# Side-chain changes in a minibinder against the transcriptional antiterminator Rof

Target, Rof from Enterovibrio norvegicus: MIACDIHDYIEITCLYRIRVALTLKNGQVLDGIGTTTKTESMPSELNNPGLKRELLCFVLTHTPSGTMGRDESVEVDLMDILSMEALEENRHFSRIEF

Starting binder, 76 residues: SRLDELRQRRRRNQRRKRANQKLINYLQQVLETGTAPPPPPSFPATRAPHAADLAEAEAILRRVLAEMAEVEAALA

The site on Rof centres on a helical stretch carrying acidic Asp5, Asp8 and Glu11 alongside Tyr9, Ile12, Cys14, Leu15 and Tyr16. It also takes in the strand residues Thr35 to Thr37, the loop from Asn90 to Ser94, and the strand residues Arg95 and Ile96. The binder consists of two helices joined by a loop.

All structures and binding outcomes described here are computed predictions, and none has been measured. Each mutant carries one change to the incumbent, the best design up to that point, and is compared with it.

## 1. Lysine in place of Ala19

What lysine in place of Ala19 does to predicted binding is weaken it. The alanine, in the binder's first helix, rests against target Asp8 and Ile12. The mutant has no reliable bound arrangement, which suggests that lack of room outweighs any attraction between lysine and the nearby acid.

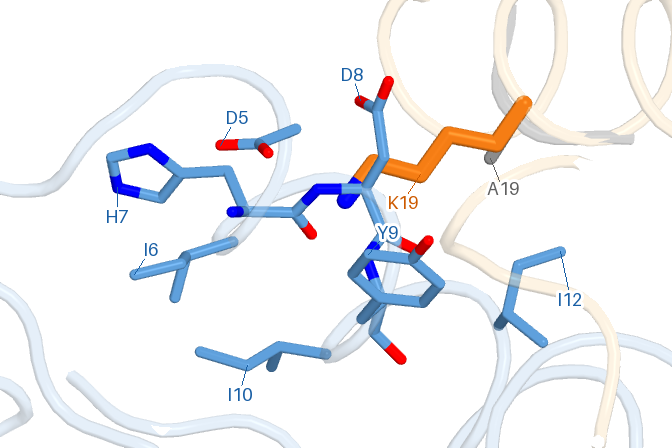
Lysine in place of Ala19, overlaid on the incumbent's pose near target Asp8 and Ile12, with the old side chain gray, the new one orange and target residues blue. Here and below, any dashes link polar atoms that lie close in one sampled model; the text counts only contacts that most of the models share.

## 2. Glutamate in place of Pro49

Glutamate in place of Pro49 probably leaves the binder holding the target more tightly, by prediction. The proline, in the second helix, makes no lasting contact, whereas glutamate lies against target Arg91 and forms a salt bridge with it. A close approach between binder Arg47 and that same arginine also disappears, so better charge matching is the likely explanation. This mutant becomes the incumbent.

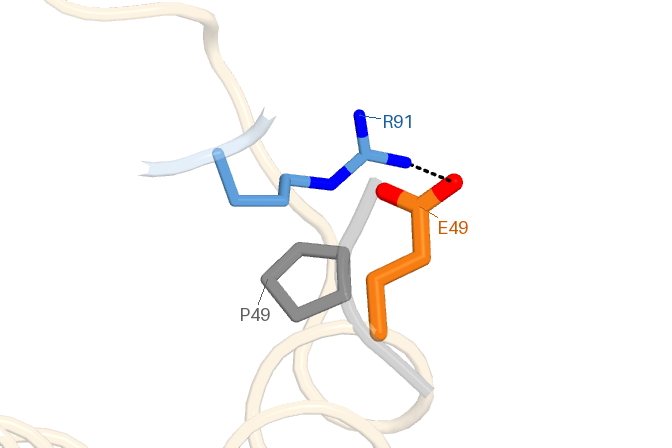
Glutamate in place of Pro49, beside target Arg91.

## 3. Histidine in place of Pro40

With histidine in place of Pro40, the computed affinity moves downward. This loop proline only grazes target Tyr9, and the mutant cannot be placed with confidence. So light a contact does not explain the loss, though proline's rigidity may help shape the loop.

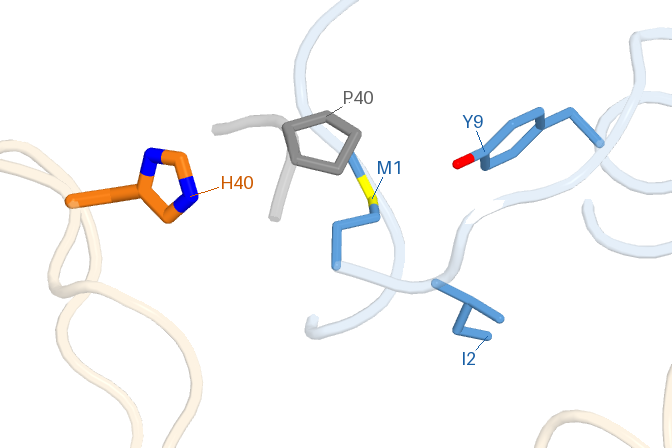
Histidine in place of Pro40, overlaid on the incumbent's pose near target Met1, Ile2 and Tyr9.

## 4. Isoleucine in place of Ala57

Checked in silico, isoleucine in place of Ala57 looks like a major downgrade. The alanine, in the second helix, just brushes target Tyr16, and no convincing complex emerges with isoleucine. A larger, branched side chain may crowd the tyrosine or disturb the binder's own packing.

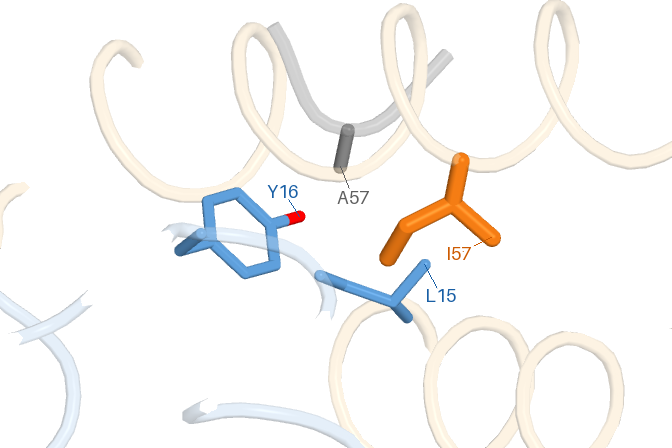
Isoleucine in place of Ala57, overlaid on the incumbent's pose near target Leu15 and Tyr16.

## 5. Proline in place of Arg11

What proline in place of Arg11 does to modelled binding is leave it about as it is. The first helix loses a hydrogen bond to target Thr39, and proline finds no regular partner. Elsewhere, binder Arg15 gains a salt bridge to target Glu11, and binder Ser42 meets target Arg91. These may offset the loss, even though proline usually destabilizes helices. The incumbent keeps Arg11.

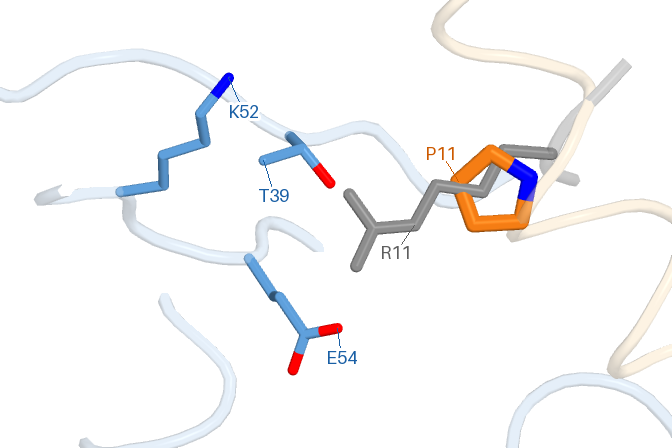
Proline in place of Arg11, with target Thr39, Lys52 and Glu54.

## 6. Methionine in place of Ile60

Methionine in place of Ile60 is expected to leave the binder attached about as tightly. Both side chains reach from the second helix to target Leu15 and Tyr16, so flexible methionine appears to do the same nonpolar job. Binder Ser42 and Val64 gain contact with target Arg91 and Leu15, respectively, while binder Leu23 parts from target Tyr16. The change is not carried forward.

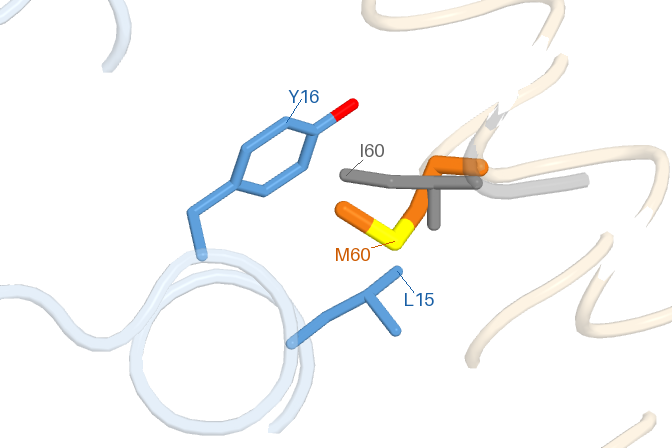
Methionine in place of Ile60, with target Leu15 and Tyr16.

## 7. Histidine in place of Arg15

With histidine in place of Arg15, predicted affinity falls steeply. In the incumbent, this first-helix arginine lies along target Glu11 and forms a salt bridge with target Glu54. The mutant's position on Rof is uncertain. Histidine, shorter and mostly uncharged, is probably a poor partner for these acids.

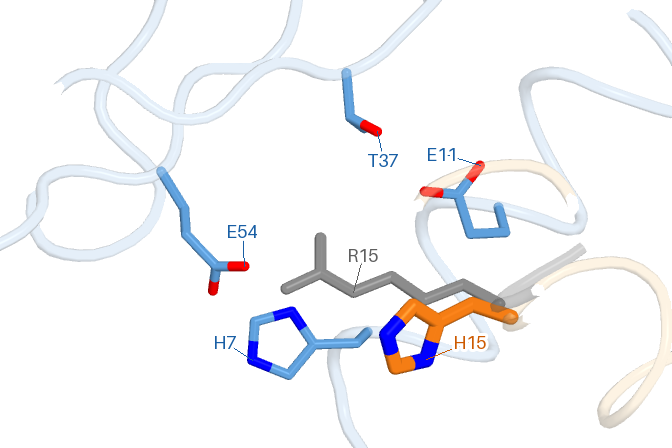
Histidine in place of Arg15, overlaid on the incumbent's pose near target His7, Glu11, Thr37 and Glu54.

## 8. Valine in place of Lys22

Assessed computationally, valine in place of Lys22 looks like a large step down. The lysine links the first helix to target Asp8 through a salt bridge, and the mutant yields no dependable complex. Valine has neither the charge nor the length for that pairing, which plausibly accounts for the result.

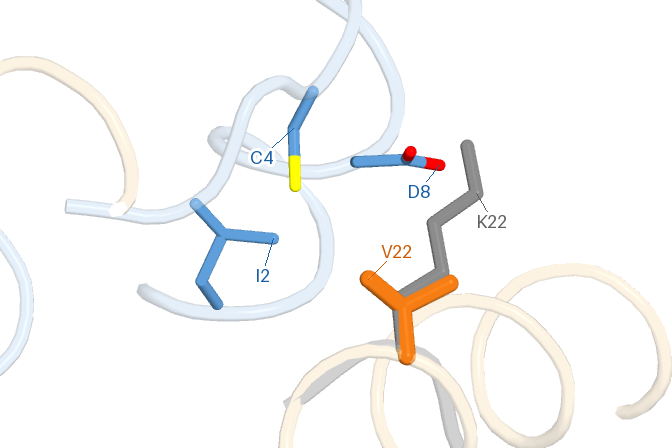
Valine in place of Lys22, overlaid on the incumbent's pose near target Ile2, Cys4 and Asp8.

## 9. Glutamine in place of Asp53

What glutamine in place of Asp53 does to predicted binding is weaken it greatly. The aspartate, in the second helix, sits against target Arg91, while the mutant has no well-defined binding mode. Glutamine remains polar but is longer and neutral, so the negative charge beside the arginine may be what matters.

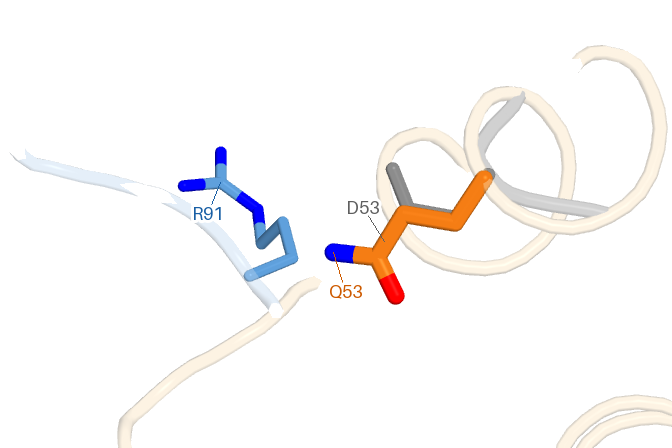
Glutamine in place of Asp53, overlaid on the incumbent's pose near target Arg91.

## 10. Alanine in place of Phe43

Alanine in place of Phe43 is predicted to leave the binder holding on far less tightly. The phenyl ring extends from the binder's loop to target Glu89, Asn90 and Ser94. Without it the complex cannot be modelled reliably, presumably because a methyl group covers too little of that surface.

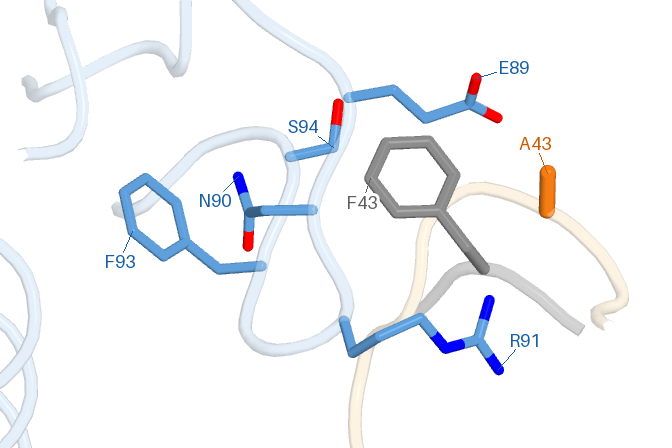
Alanine in place of Phe43, with target Glu89, Asn90, Arg91, Phe93 and Ser94.

## 11. Valine in place of Arg16

With valine in place of Arg16, modelled affinity drops sharply. This first-helix arginine lies against target Glu11 and Leu15, pairs with the charge of that glutamate and hydrogen-bonds to the backbone of target Thr35. No trustworthy placement is found for the mutant. Valine is probably too short to span the gap, and it is also less at home in a helix.

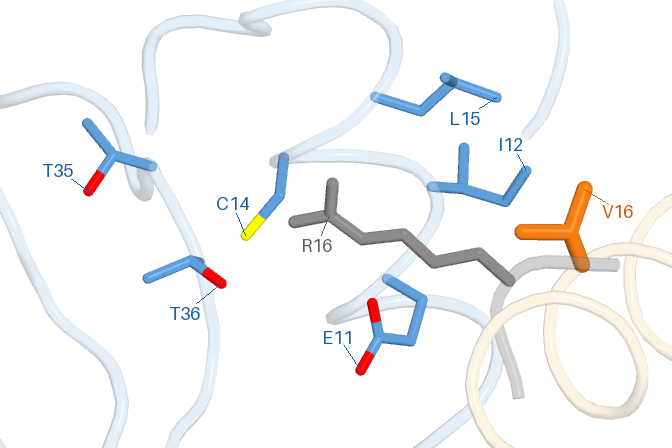
Valine in place of Arg16, with target Glu11, Cys14, Leu15 and Thr35.

## 12. Tyrosine in place of Ile60

Tested in silico, tyrosine in place of Ile60 looks like a severe downgrade. Isoleucine fits against target Leu15 and Tyr16, but the tyrosine mutant has no clear docking position. Since methionine is tolerated here, the trouble may be the rigid bulk of the ring or its polar hydroxyl.

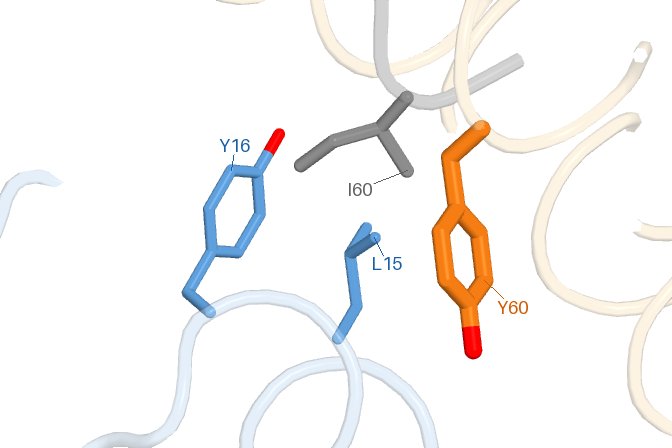
Tyrosine in place of Ile60, with target Leu15 and Tyr16.

## 13. Valine in place of Pro39

What valine in place of Pro39 does to computed binding is leave it essentially unchanged. The loop proline has no consistent partner, whereas valine touches target Ile2. Binder Pro41 gains a backbone-to-backbone hydrogen bond with target Ser94, and binder Arg15 no longer rests on target Glu11. The exchange brings no evident benefit, and the incumbent stands.

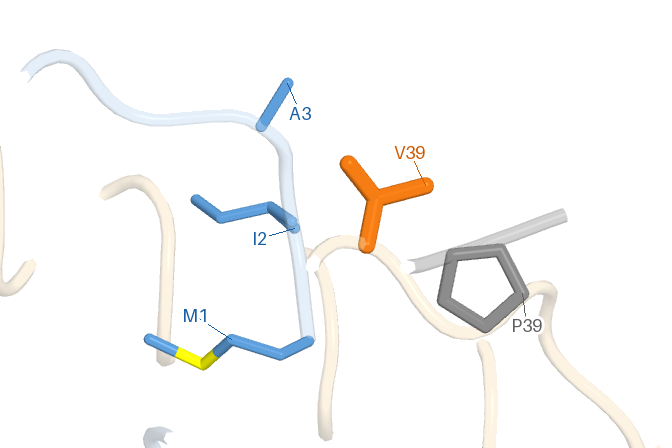
Valine in place of Pro39, with target Met1, Ile2 and Ala3.

## 14. Phenylalanine in place of Arg16

Phenylalanine in place of Arg16 is expected to leave the binder gripping the target far more tightly. Arginine's salt bridge to target Glu11 and hydrogen bond to target Thr35 give way to a ring seated on target Cys14 and Leu15. Unlike valine, phenylalanine seems large enough to bury this nonpolar patch.

The neighbouring contacts shift too. Binder Arg15 exchanges its salt bridge to target Glu54 for hydrogen bonds to the side chain and backbone of target Thr37, and binder Ala19 meets target Glu11. Binder Gln8 and Arg12 lose their hydrogen bonds to target Thr39 and Thr36, respectively. The mutant becomes the incumbent, carrying Phe16 and Glu49.

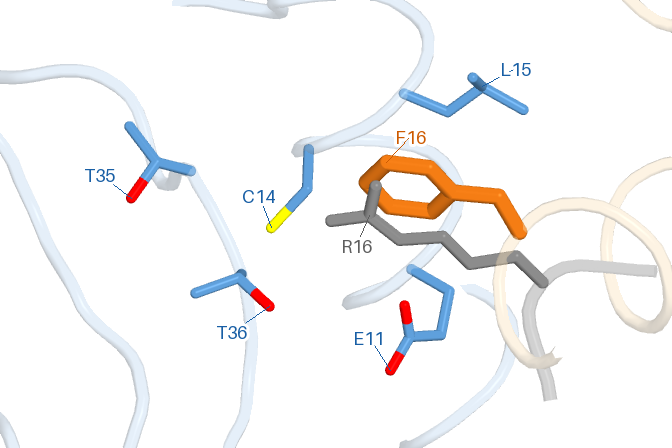
Phenylalanine in place of Arg16, with target Glu11, Cys14, Leu15 and Thr35.

## 15. Phenylalanine in place of Arg15

With phenylalanine in place of Arg15, predicted affinity moves far downward. The arginine now forms a salt bridge with target Glu11 and hydrogen bonds with target Thr36 and Thr37. The mutant gives no credible complex. As with histidine, the likely cause is the loss of a long, positively charged hydrogen-bond donor.

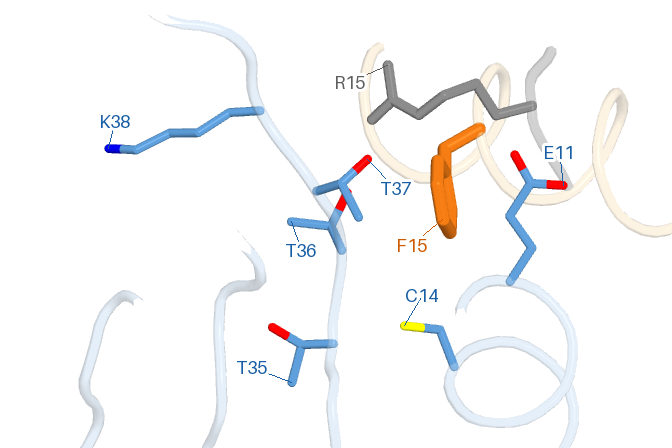
Phenylalanine in place of Arg15, with target Glu11, Thr36 and Thr37.

## 16. Histidine in place of Pro41

Checked by computation, histidine in place of Pro41 looks like an upgrade. The loop proline makes no persistent contact, while histidine settles against target Tyr9 and Ile96, and binder Pro40 comes to rest on target Asp5. The added loop packing appears to outweigh the loss of the salt bridge between binder Glu49 and target Arg91. His41 joins the incumbent.

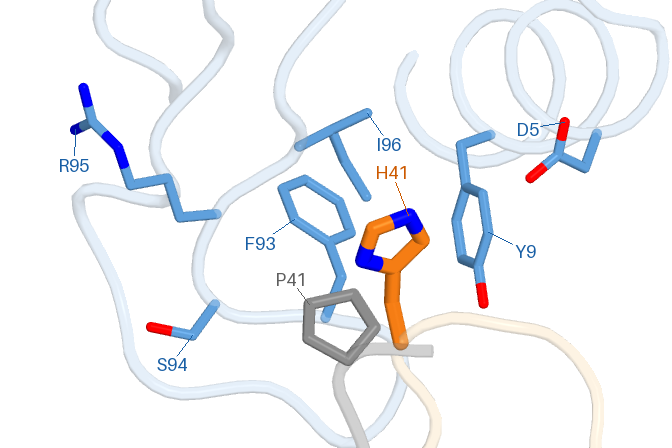
Histidine in place of Pro41, with target Asp5, Tyr9 and Ile96.

## 17. Leucine in place of Phe16

What leucine in place of Phe16 does to modelled binding is weaken it severely. Phenylalanine covers target Cys14 and Leu15, whereas the leucine mutant cannot be positioned with any certainty. Taken with the valine result, this suggests that hydrophobicity alone is insufficient and that the ring's reach or flat shape matters.

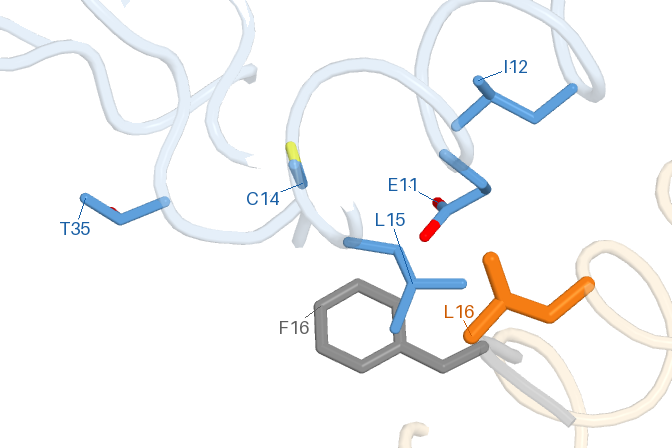
Leucine in place of Phe16, with target Glu11, Cys14 and Leu15.

## 18. Asparagine in place of Ala19

Asparagine in place of Ala19 is predicted to leave the binder far more loosely bound. The alanine now nestles against target Glu11 and Ile12, and the mutant lacks a reliable bound structure. As both lysine and asparagine fare worse, the position probably has little room for a larger, polar side chain.

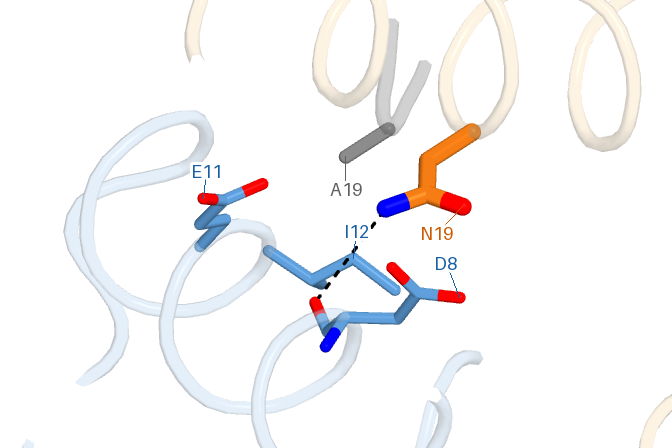
Asparagine in place of Ala19, with target Asp8, Glu11 and Ile12.

## The best design and what Rof favors

The best design carries phenylalanine in place of Arg16, histidine in place of Pro41 and glutamate in place of Pro49. Its interface is modelled with confidence, and it is predicted to bind far better than the starting binder.

Final sequence: SRLDELRQRRRRNQRFKRANQKLINYLQQVLETGTAPPPPHSFPATRAEHAADLAEAEAILRRVLAEMAEVEAALA

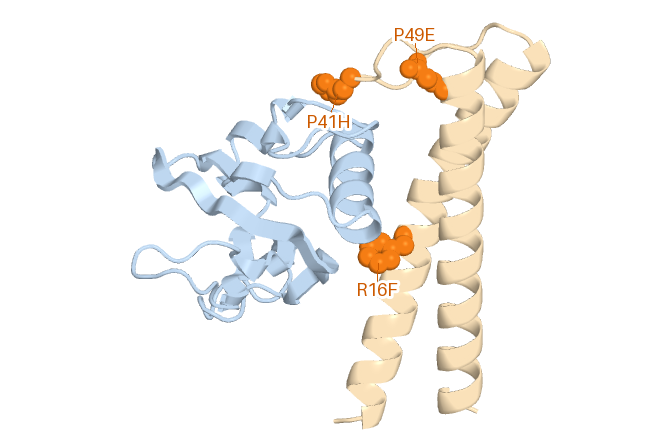
The whole final complex, with the target pale blue, the binder pale orange and the side chains that differ from the start as orange spheres.

On the binder's first helix, the predictions favor phenylalanine at position 16, over target Cys14 and Leu15, with positive charges on either side: Arg15 for target Glu11, Thr36 and Thr37, and Lys22 for target Asp8. In the binder's loop they favor rings, with Pro40 by target Asp5, His41 on target Tyr9 and Ile96, and Phe43 on target Arg91, Phe93 and Ser94. On the second helix they favor acids at positions 49 and 53, facing target Arg91, and isoleucine or methionine at position 60, against target Leu15 and Tyr16. Binder Asn20 and Glu56 also contact that tyrosine, but no mutant tests them.

Binder positions 11 and 39 each tolerate the one change tried. The predictions argue against enlarging the alanines at 19 and 57, putting tyrosine at 60, using valine or leucine at 16, replacing Pro40 with histidine, trimming the ring at 43, or removing the charges at 15, 22 and 53.